# Reading a Protein Interface Through Mutations: A Minibinder Worked Example

The target is an antitoxin SocA-like Panacea domain-containing protein from Planctomycetes bacterium RBG_19FT_COMBO_48_8; the sequence shown may be one domain of it.

Target sequence: MNKDHILLKLILDEIGLGRLEIGGFSSRKILQKKIYLLQLTGIDLGYRYNWYLYGPYCPALASDTFSLRDEIEYDDEFTNYELNSKTKNKLGTLKNLVDLPDTLTTNEPEWLELLASLHYLKHIAYWSGKNNPEFEEVFEKLAESKPHFADKKDLAIVAWKRLDNVGLVQGKTLE

The binder is a minibinder of 80 residues.

Starting binder: METPEEERDRKKFEEFMEFLEEVFEAIMPDEKAAEELLEGLSKLDLEELTEFVKAFQEYVRKNKRPTLSDEELKDVLGPK

Co-folded model of the target and the binder:
């Protein structure tokens, strides 16, 4: 097996996506957003993301996961390896970020898209004449580009606090 | 009766089509645009389809940095 594929398989196993399900678009969106966030928490797999309607997306990751799905049918080399404790600790930081909130209704695909979108808009998106936009500006742009979030500001405030708690945003935290 | 080689070729084609569908659904402005693009691909002749696949694979390749070295992998993996 390609060593990058061994690493990807073991990470997917650790975060609950190792079955590489061929389910609908939602399952693939979850994988994309979790790997996007994972790379931000300190495990760089080399995937480069672009912004699209459904959030950050990386075609190379999709290509690798489809190839990996077929590869593991014939090759079990990945079973001879494990993630070291340093890597598992970084994945613990990811878990603290991505666990669903207790107090507001959402689902995993929506929650992950929201987290990834807020971070992307905060740090990666272009802001004419502005540096380091605050939550209100980021949410306004999110609602404009993704109308399905326009009525979910309370959920976005919770997501922003989660990102802030792990050091992924700057600026004022809304109540 | 399908030979083992024919089965491998069919599965690779099916996998590529699944991959293409996912990418188009993710990057196109809506589901209808993705469906129209996929339908348009079904109408290409062999030369046109070959050129599309080349361009698409190059687009995909640009979204990843080079494969990790064995030394870099030792920083994240260990033997079981």
């Amino acid at each position: 097996m390609n060593k990058d594929h061994i690493l990807l398989k073991l990470i997917l196993d650790e975060i609950g996506l190792g079955r590489l399900e061929i389910g609908g678009f939602s399952s693939r969106k979850i994988l994309q957003k979790k790997i996007y966030l994972l790379q931000l928490t300190g495990i760089d797999l080399g995937y480069r993301y672009n912004w699209y309607l459904y959030g950050p997306y990386c075609p190379a990751l999709a290509s690798d996961t489809f190839s990996l799905r077929d590869e593991i049918e014939y090759d079990d080399e990945f079973t001879n390896y494990e993630l070291n404790s340093k890597t598992k600790n970084k994945l613990g930081t990811l878990k603290n970020l991505v666990d669903l909130p207790d107090t507001l209704t959402t689902n995993e695909p929506e929650w992950l898209e929201l987290l990834a979108s807020l971070h992307y808009l905060k740090h990666i998106a272009y802001w004419s004449g502005k540096n380091n936009p605050e939550f209100e500006e980021v949410f306004e742009k999110l609602a404009e580009s993704k109308p399905h979030f326009a009525d979910k500001k309370d959920l976005a405030i919770v997501a922003w606090k989660r990102l802030d708690n792990v050091g992924l945003v700057q600026g004022k935290t809304l109540e | 009766m399908e030979t083992p080689e024919e089965e491998r070729d069919r599965k690779k084609f099916e996998e590529f089509m699944e991959f293409l569908e996912e990418v188009f659904e993710a990057i196109m402005p809506d589901e209808k645009a993705a469906e129209e693009l996929l339908e348009g691909l079904s109408k290409l002749d062999l030369e046109e389809l070959t050129e599309f696949v080349k361009a698409f694979q190059e687009y995909v390749r640009k979204n990843k940095r080079p494969t990790l070295s064995d030394e870099e992998l030792k920083d994240v993996l260990g033997p079981k």

All structures and binding changes here are computed by a model, and none has been measured in the lab.

The site on the target combines several surfaces. Helical residues F25, R28, A62, S63 and F66 lie beside the loop aromatics Y52 and Y57, and this area faces the binder's first helix. Nearby, the loop from D44 to R48 and the helical residue D4 offer charge and exposed backbone to the binder's 63–68 segment. At the far end, L7 and the strand residues Y81 to L83 meet the binder's C-terminal segment.

Each variant below is built on the best design so far, called the incumbent, and compared with it. A mutation is carried forward only when its variant becomes the new incumbent.

## 1. R65H with L73E

Binding of the binder after R65H and L73E is predicted to be on par with that of the incumbent, so neither mutation is kept. Binder R65 sits in a loop, where it forms a salt bridge with target D44 and a backbone pairing with G46. H65 keeps the backbone pairing and replaces the salt bridge with a hydrogen bond to target R48. On helix 4, L73 packs on target K3 and L7, while E73 keeps only K3. The new polar contact may offset some of what is lost, though the pair cannot be separated here.

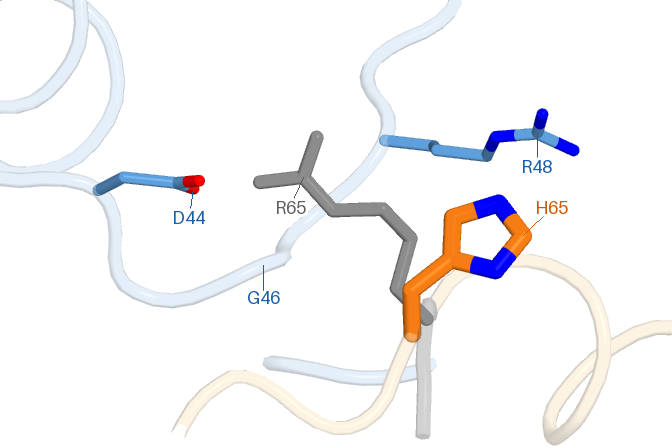
R65H in close-up, with the old side chain in gray, the new one in orange and target residues D44, G46 and R48 in blue. Each close-up shows one of several predicted models, with close polar atoms joined by dashes; the description keeps to bonds found in a majority of the models.

## 2. E22D with Y59L

Together, E22D and Y59L likely make the binder neither tighter nor looser than the incumbent, by prediction, and the incumbent stays. E22, on helix 1, forms a salt bridge with target R28 and a hydrogen bond to Y57. D22 retains both, as expected of a shorter side chain with the same charge. On helix 3, Y59 makes a hydrogen bond to target Y52 and packs on P59 of the target; L59 has no steady target contact. The model therefore seems to place little weight on the tyrosine's contacts, at least in this combination.

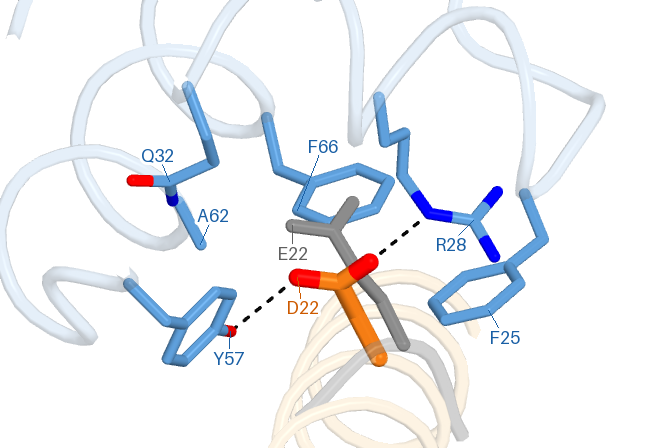
E22D in close-up, shown with target residues R28, Y57 and F66.

## 3. L68Y

When introduced into this binder, L68Y has no predicted effect on binding to the target, and it is not carried forward. L68 lies in the loop before helix 4, and its backbone makes a hydrogen bond to target D4. With tyrosine, that bond disappears, but the ring packs on target L7 and the side chain makes a hydrogen bond to the backbone of D44. One plausible reading is an even exchange, since tyrosine brings both an aromatic face and a polar group.

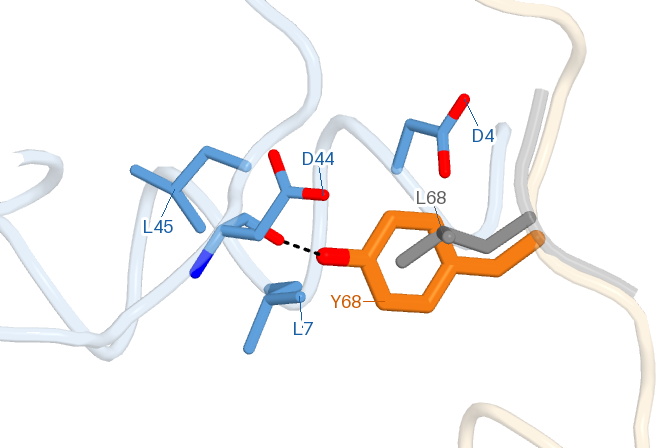
L68Y in close-up, shown with target residues D4, L7 and D44.

## 4. I27W

The modeled complex suggests that I27W, versus the incumbent, greatly loosens binding to the target, so I27 remains. This residue is near the end of helix 1, where its aliphatic side chain packs on target Y52 and Y57. With tryptophan, the model no longer settles on a reliable placement for the binder, so no new contacts can be read. Tryptophan is much bulkier than isoleucine, and the space beside the two tyrosines may not accommodate it.

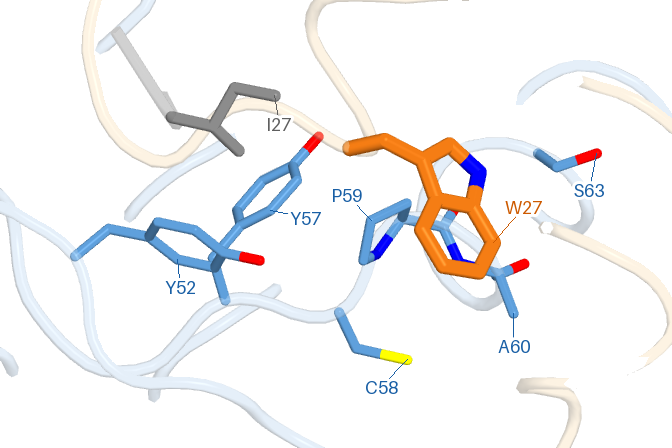
I27W laid onto the earlier design's pose, shown with target residues Y52, Y57 and P59.

## 5. E25L

Binding of the binder after E25L is predicted to be far worse than that of the incumbent, which is retained. E25 is on helix 1, and its one steady contact is packing on target F25. The leucine variant has no trustworthy pose. This is instructive because leucine would ordinarily be a reasonable partner for a phenylalanine. The listed contact does not explain the size of the loss, and the cause remains open.

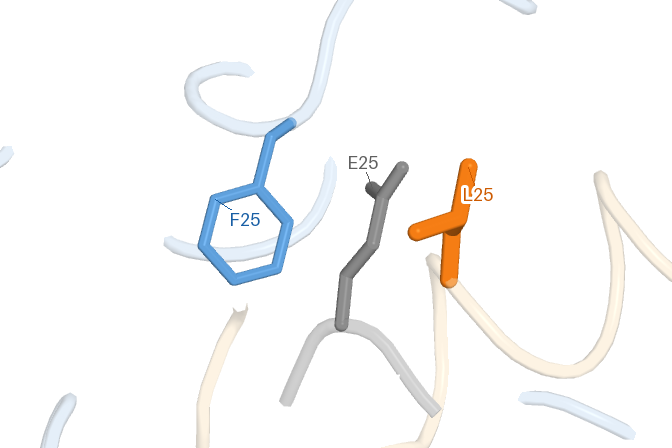
E25L laid onto the earlier design's pose, shown with target residue F25.

## 6. E25L with I27Y

Combining E25L and I27Y likely makes a far looser binder than the incumbent, according to the prediction, and neither mutation is adopted. The positions are close together on helix 1: E25 packs on target F25, and I27 on target Y52 and Y57. Again the model finds no dependable arrangement for the variant. E25L gives a similar result alone, so this pair says little about tyrosine at position 27. That question needs I27Y by itself.

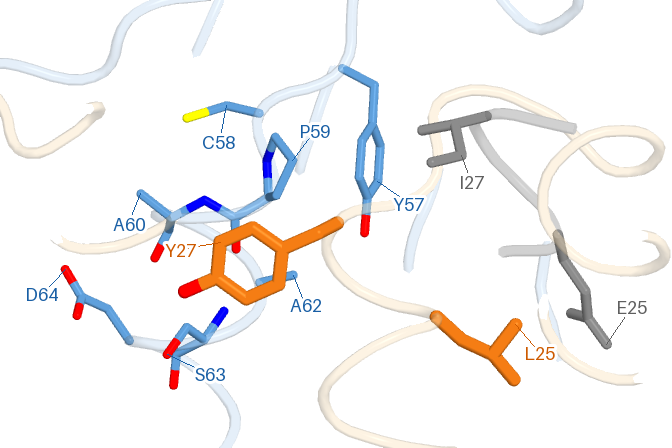
I27Y and E25L laid onto the earlier design's pose, shown with target residues Y57, P59, A62 and S63.

## 7. E15L

When introduced into this binder, E15L improves predicted binding to the target, and the variant becomes the new incumbent. E15 is on the outer part of helix 1. It packs on target F66 but also places its negative charge near target D70. L15 still packs on F66 and now packs on D70 as well. Removing the like-charge pair while keeping a hydrophobic partner for the phenylalanine is the likely benefit. Binder E18 also gains a salt bridge with target R28 in this model.

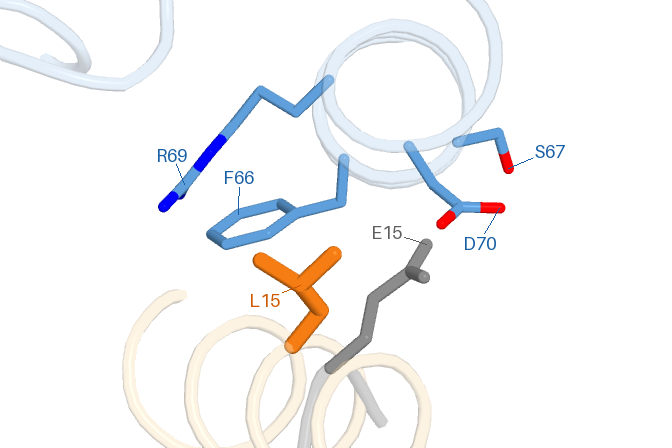
E15L in close-up, shown with target residues F66, R69 and D70.

## 8. P79K

The modeled complex suggests that P79K does not change binding to the target versus the incumbent, which still carries E15L alone. P79 is near the binder's C-terminus, with only marginal contact to target N80, Y81 and E82. K79 packs on Y81, and neighboring binder residue K80 gains a hydrogen bond to the backbone of target T79. Meanwhile, L15 loses its packing on F66. Gains at one end and a loss at the other may roughly cancel.

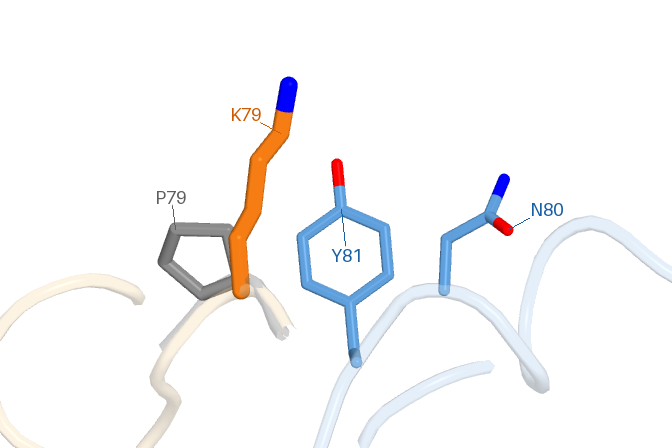
P79K in close-up, shown with target residues N80 and Y81.

## 9. F19H with V23A

Binding of the binder after F19H and V23A is predicted to be far worse than that of the incumbent, so F19 and V23 stay. Both belong to helix 1. F19 packs on target A62, S63 and F66, while V23 packs on target Y57 and P59. The altered binder has no confidently modeled position. Histidine is more polar than phenylalanine, and alanine is smaller than valine, so both changes probably weaken hydrophobic packing. Their separate shares are unknown.

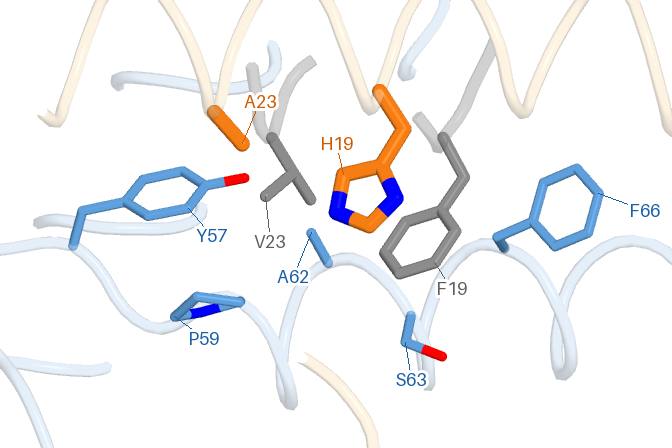
F19H and V23A in close-up, shown with target residues Y57, P59, A62 and F66.

## 10. K12I with R65P

Together, K12I and R65P likely make the binder far looser than the incumbent, by prediction, and both are dropped. K12, on helix 1, packs on target D70. R65 forms its salt bridge with target D44 and its backbone pairing with G46. No reliable pose survives the double change. Both mutations remove a positive charge near a target aspartate, which may contribute, but the pair does not show which one matters more.

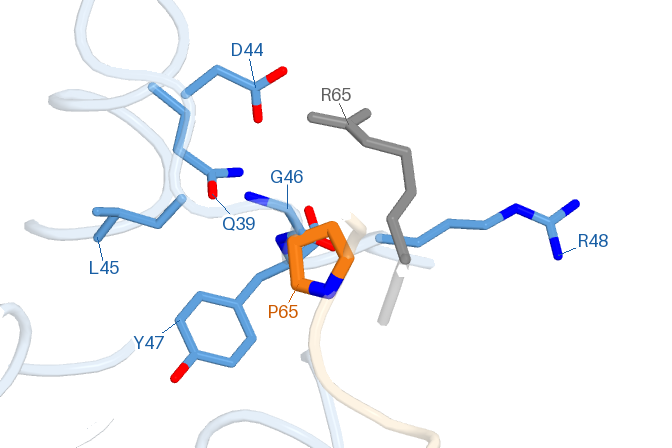
R65P laid onto the earlier design's pose, shown with target residues D44, G46 and R48.

## 11. I27Y

When introduced into this binder, I27Y severely impairs predicted binding to the target, and the incumbent keeps its isoleucine. In the E15L background, I27 packs on target Y52. The tyrosine variant, like the tryptophan one, leaves the model without a convincing pose. Both replacements are larger and aromatic, so the inference is that this part of the site prefers a compact aliphatic side chain. The result also shows that tyrosine is poorly tolerated here without E25L.

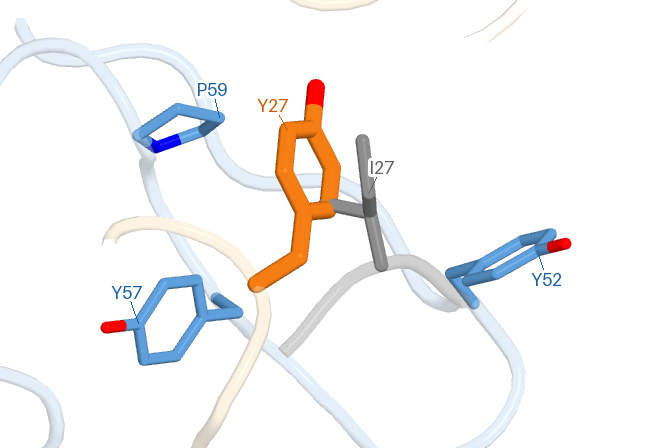
I27Y in close-up, shown with target residues Y52, Y57 and P59.

## 12. E35K

The modeled complex suggests that E35K, versus the incumbent, does not change binding to the target, and the mutation is not retained. E35 is on helix 2 and has no steady target contact. Neither does K35, despite its reversed charge. The only listed difference is that binder E22 now packs on target F25. Distance from the target is the simplest explanation for the neutral result.

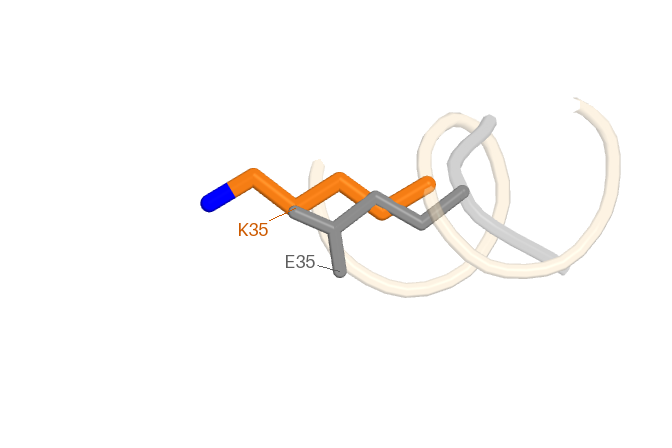
E35K in close-up, with no target residue near enough to be drawn.

## 13. K11R with R65M

Binding of the binder after K11R and R65M is predicted to be far worse than that of the incumbent, and neither mutation is kept. K11, on helix 1, forms a salt bridge with target E73, and arginine preserves its positive charge. R65M instead gives up the charge that pairs with target D44. The model offers no dependable pose. Methionine's nonpolar side chain may suit the charged surroundings of D44 and R48 poorly, but K11R cannot be ruled out as a contributor.

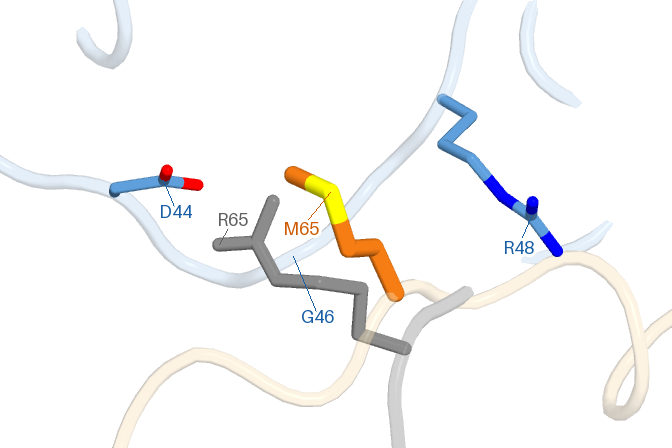
R65M in close-up, shown with target residues D44, G46 and R48.

## 14. A26H with L77A

Together, A26H and L77A likely make a tighter binder than the incumbent, by prediction, so both join E15L in the new incumbent. On helix 1, A26 packs on target Y57. H26 packs on both Y54 and Y57, and its backbone pairs with that of target L53. In the C-terminal strand, L77 packs on target L7 and Y81, whereas A77 packs on L83. Binder Q57 also gains hydrogen bonds to target S63 and S67, while L15 loses its F66 contact. Histidine's broader aromatic contact may help, but the gain belongs to the pair.

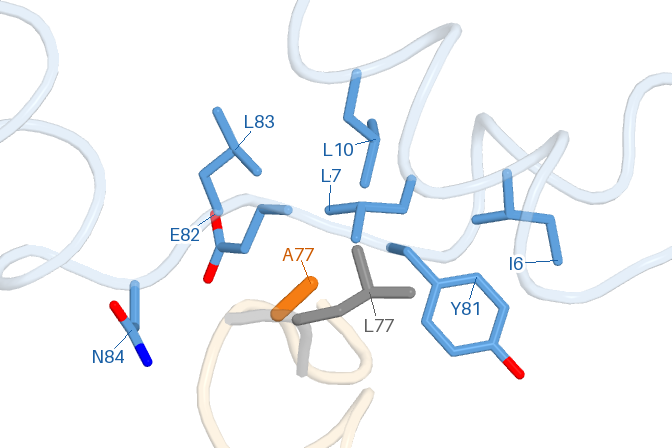
L77A in close-up, shown with target residues L7, Y81 and L83.

## 15. V76F

When introduced into this binder, V76F has no predicted effect on binding to the target, and V76 stays. This helix 4 residue packs on target L7 and T87, and its backbone makes hydrogen bonds to N84 and T87. F76 keeps the backbone bonds and the L7 contact, exchanging T87 packing for I43. The larger side chain remains hydrophobic, which probably explains why it is tolerated.

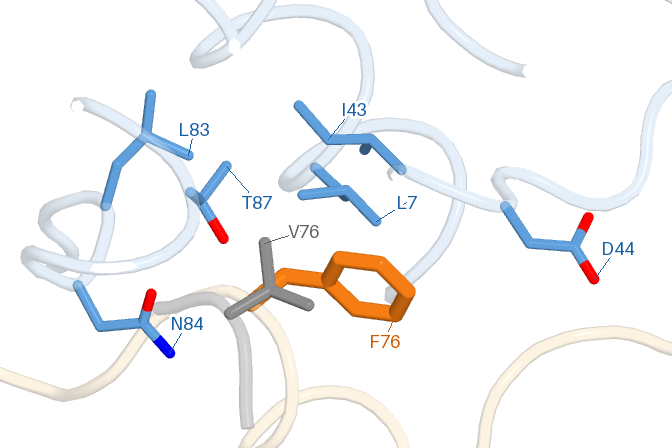
V76F in close-up, shown with target residues L7, I43, N84 and T87.

## 16. R65D

The modeled complex suggests that R65D, versus the incumbent, loosens binding to the target, so R65 is retained. Arginine's salt bridge with target D44 is lost, and D65 brings a second negative charge close to that aspartate. The variant keeps the G46 backbone pairing and gains a salt bridge with target R48, yet still ranks lower. Repulsion from D44 is a likely contributor. Binder Q57 also loses its hydrogen bonds to target S63 and S67.

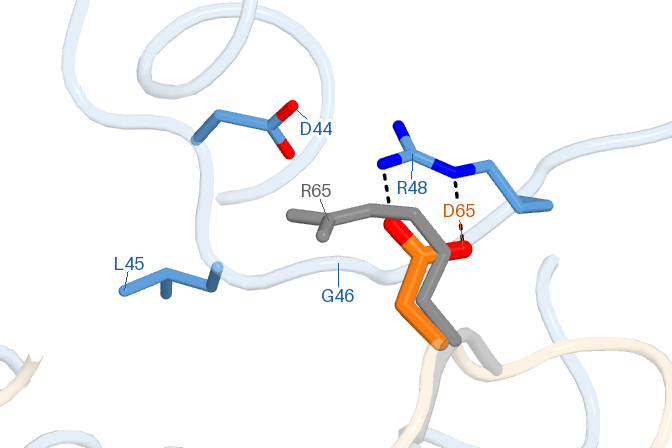
R65D in close-up, shown with target residues D44, G46 and R48.

## The final design

The best design overall is the incumbent carrying E15L, A26H and L77A, predicted to bind far better than the starting binder.

Final binder: METPEEERDRKKFELFMEFLEEVFEHIMPDEKAAEELLEGLSKLDLEELTEFVKAFQEYVRKNKRPTLSDEELKDVAGPK

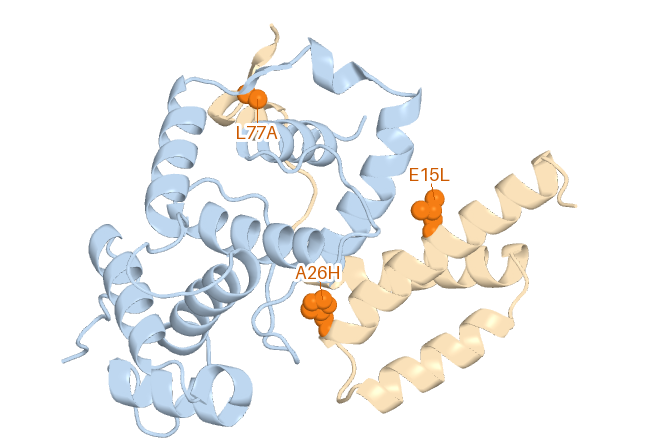
The whole final complex, with the target in pale blue, the binder in pale orange and the side chains changed from the start as orange spheres.

## What this target wants from a binder

The predictions favor a first helix that lays hydrophobic and aromatic side chains against target Y52, Y54, Y57, A62 and F66. Position 27 favors isoleucine over tyrosine or tryptophan. Position 25 favors glutamate over leucine, for reasons the contacts leave unclear. F19 and V23 look worth keeping, although they were changed only together. At position 15, leucine is favored over glutamate, probably because it avoids a like charge near D70. Position 22 suits an acid facing R28, with aspartate apparently an adequate substitute.

Near D44, position 65 favors arginine. Histidine appears tolerable, aspartate is worse, and proline and methionine occur only in poorly ranked pairs. At the C-terminal end, position 76 accepts valine or phenylalanine against L7, while backbone pairing with N84 and E82 helps define the interface. Histidine at 26 and alanine at 77 are favored as a pair, with their individual effects unresolved. Above all, the predictions advise against oversized aromatics at position 27 and added negative charge beside D44 or D70.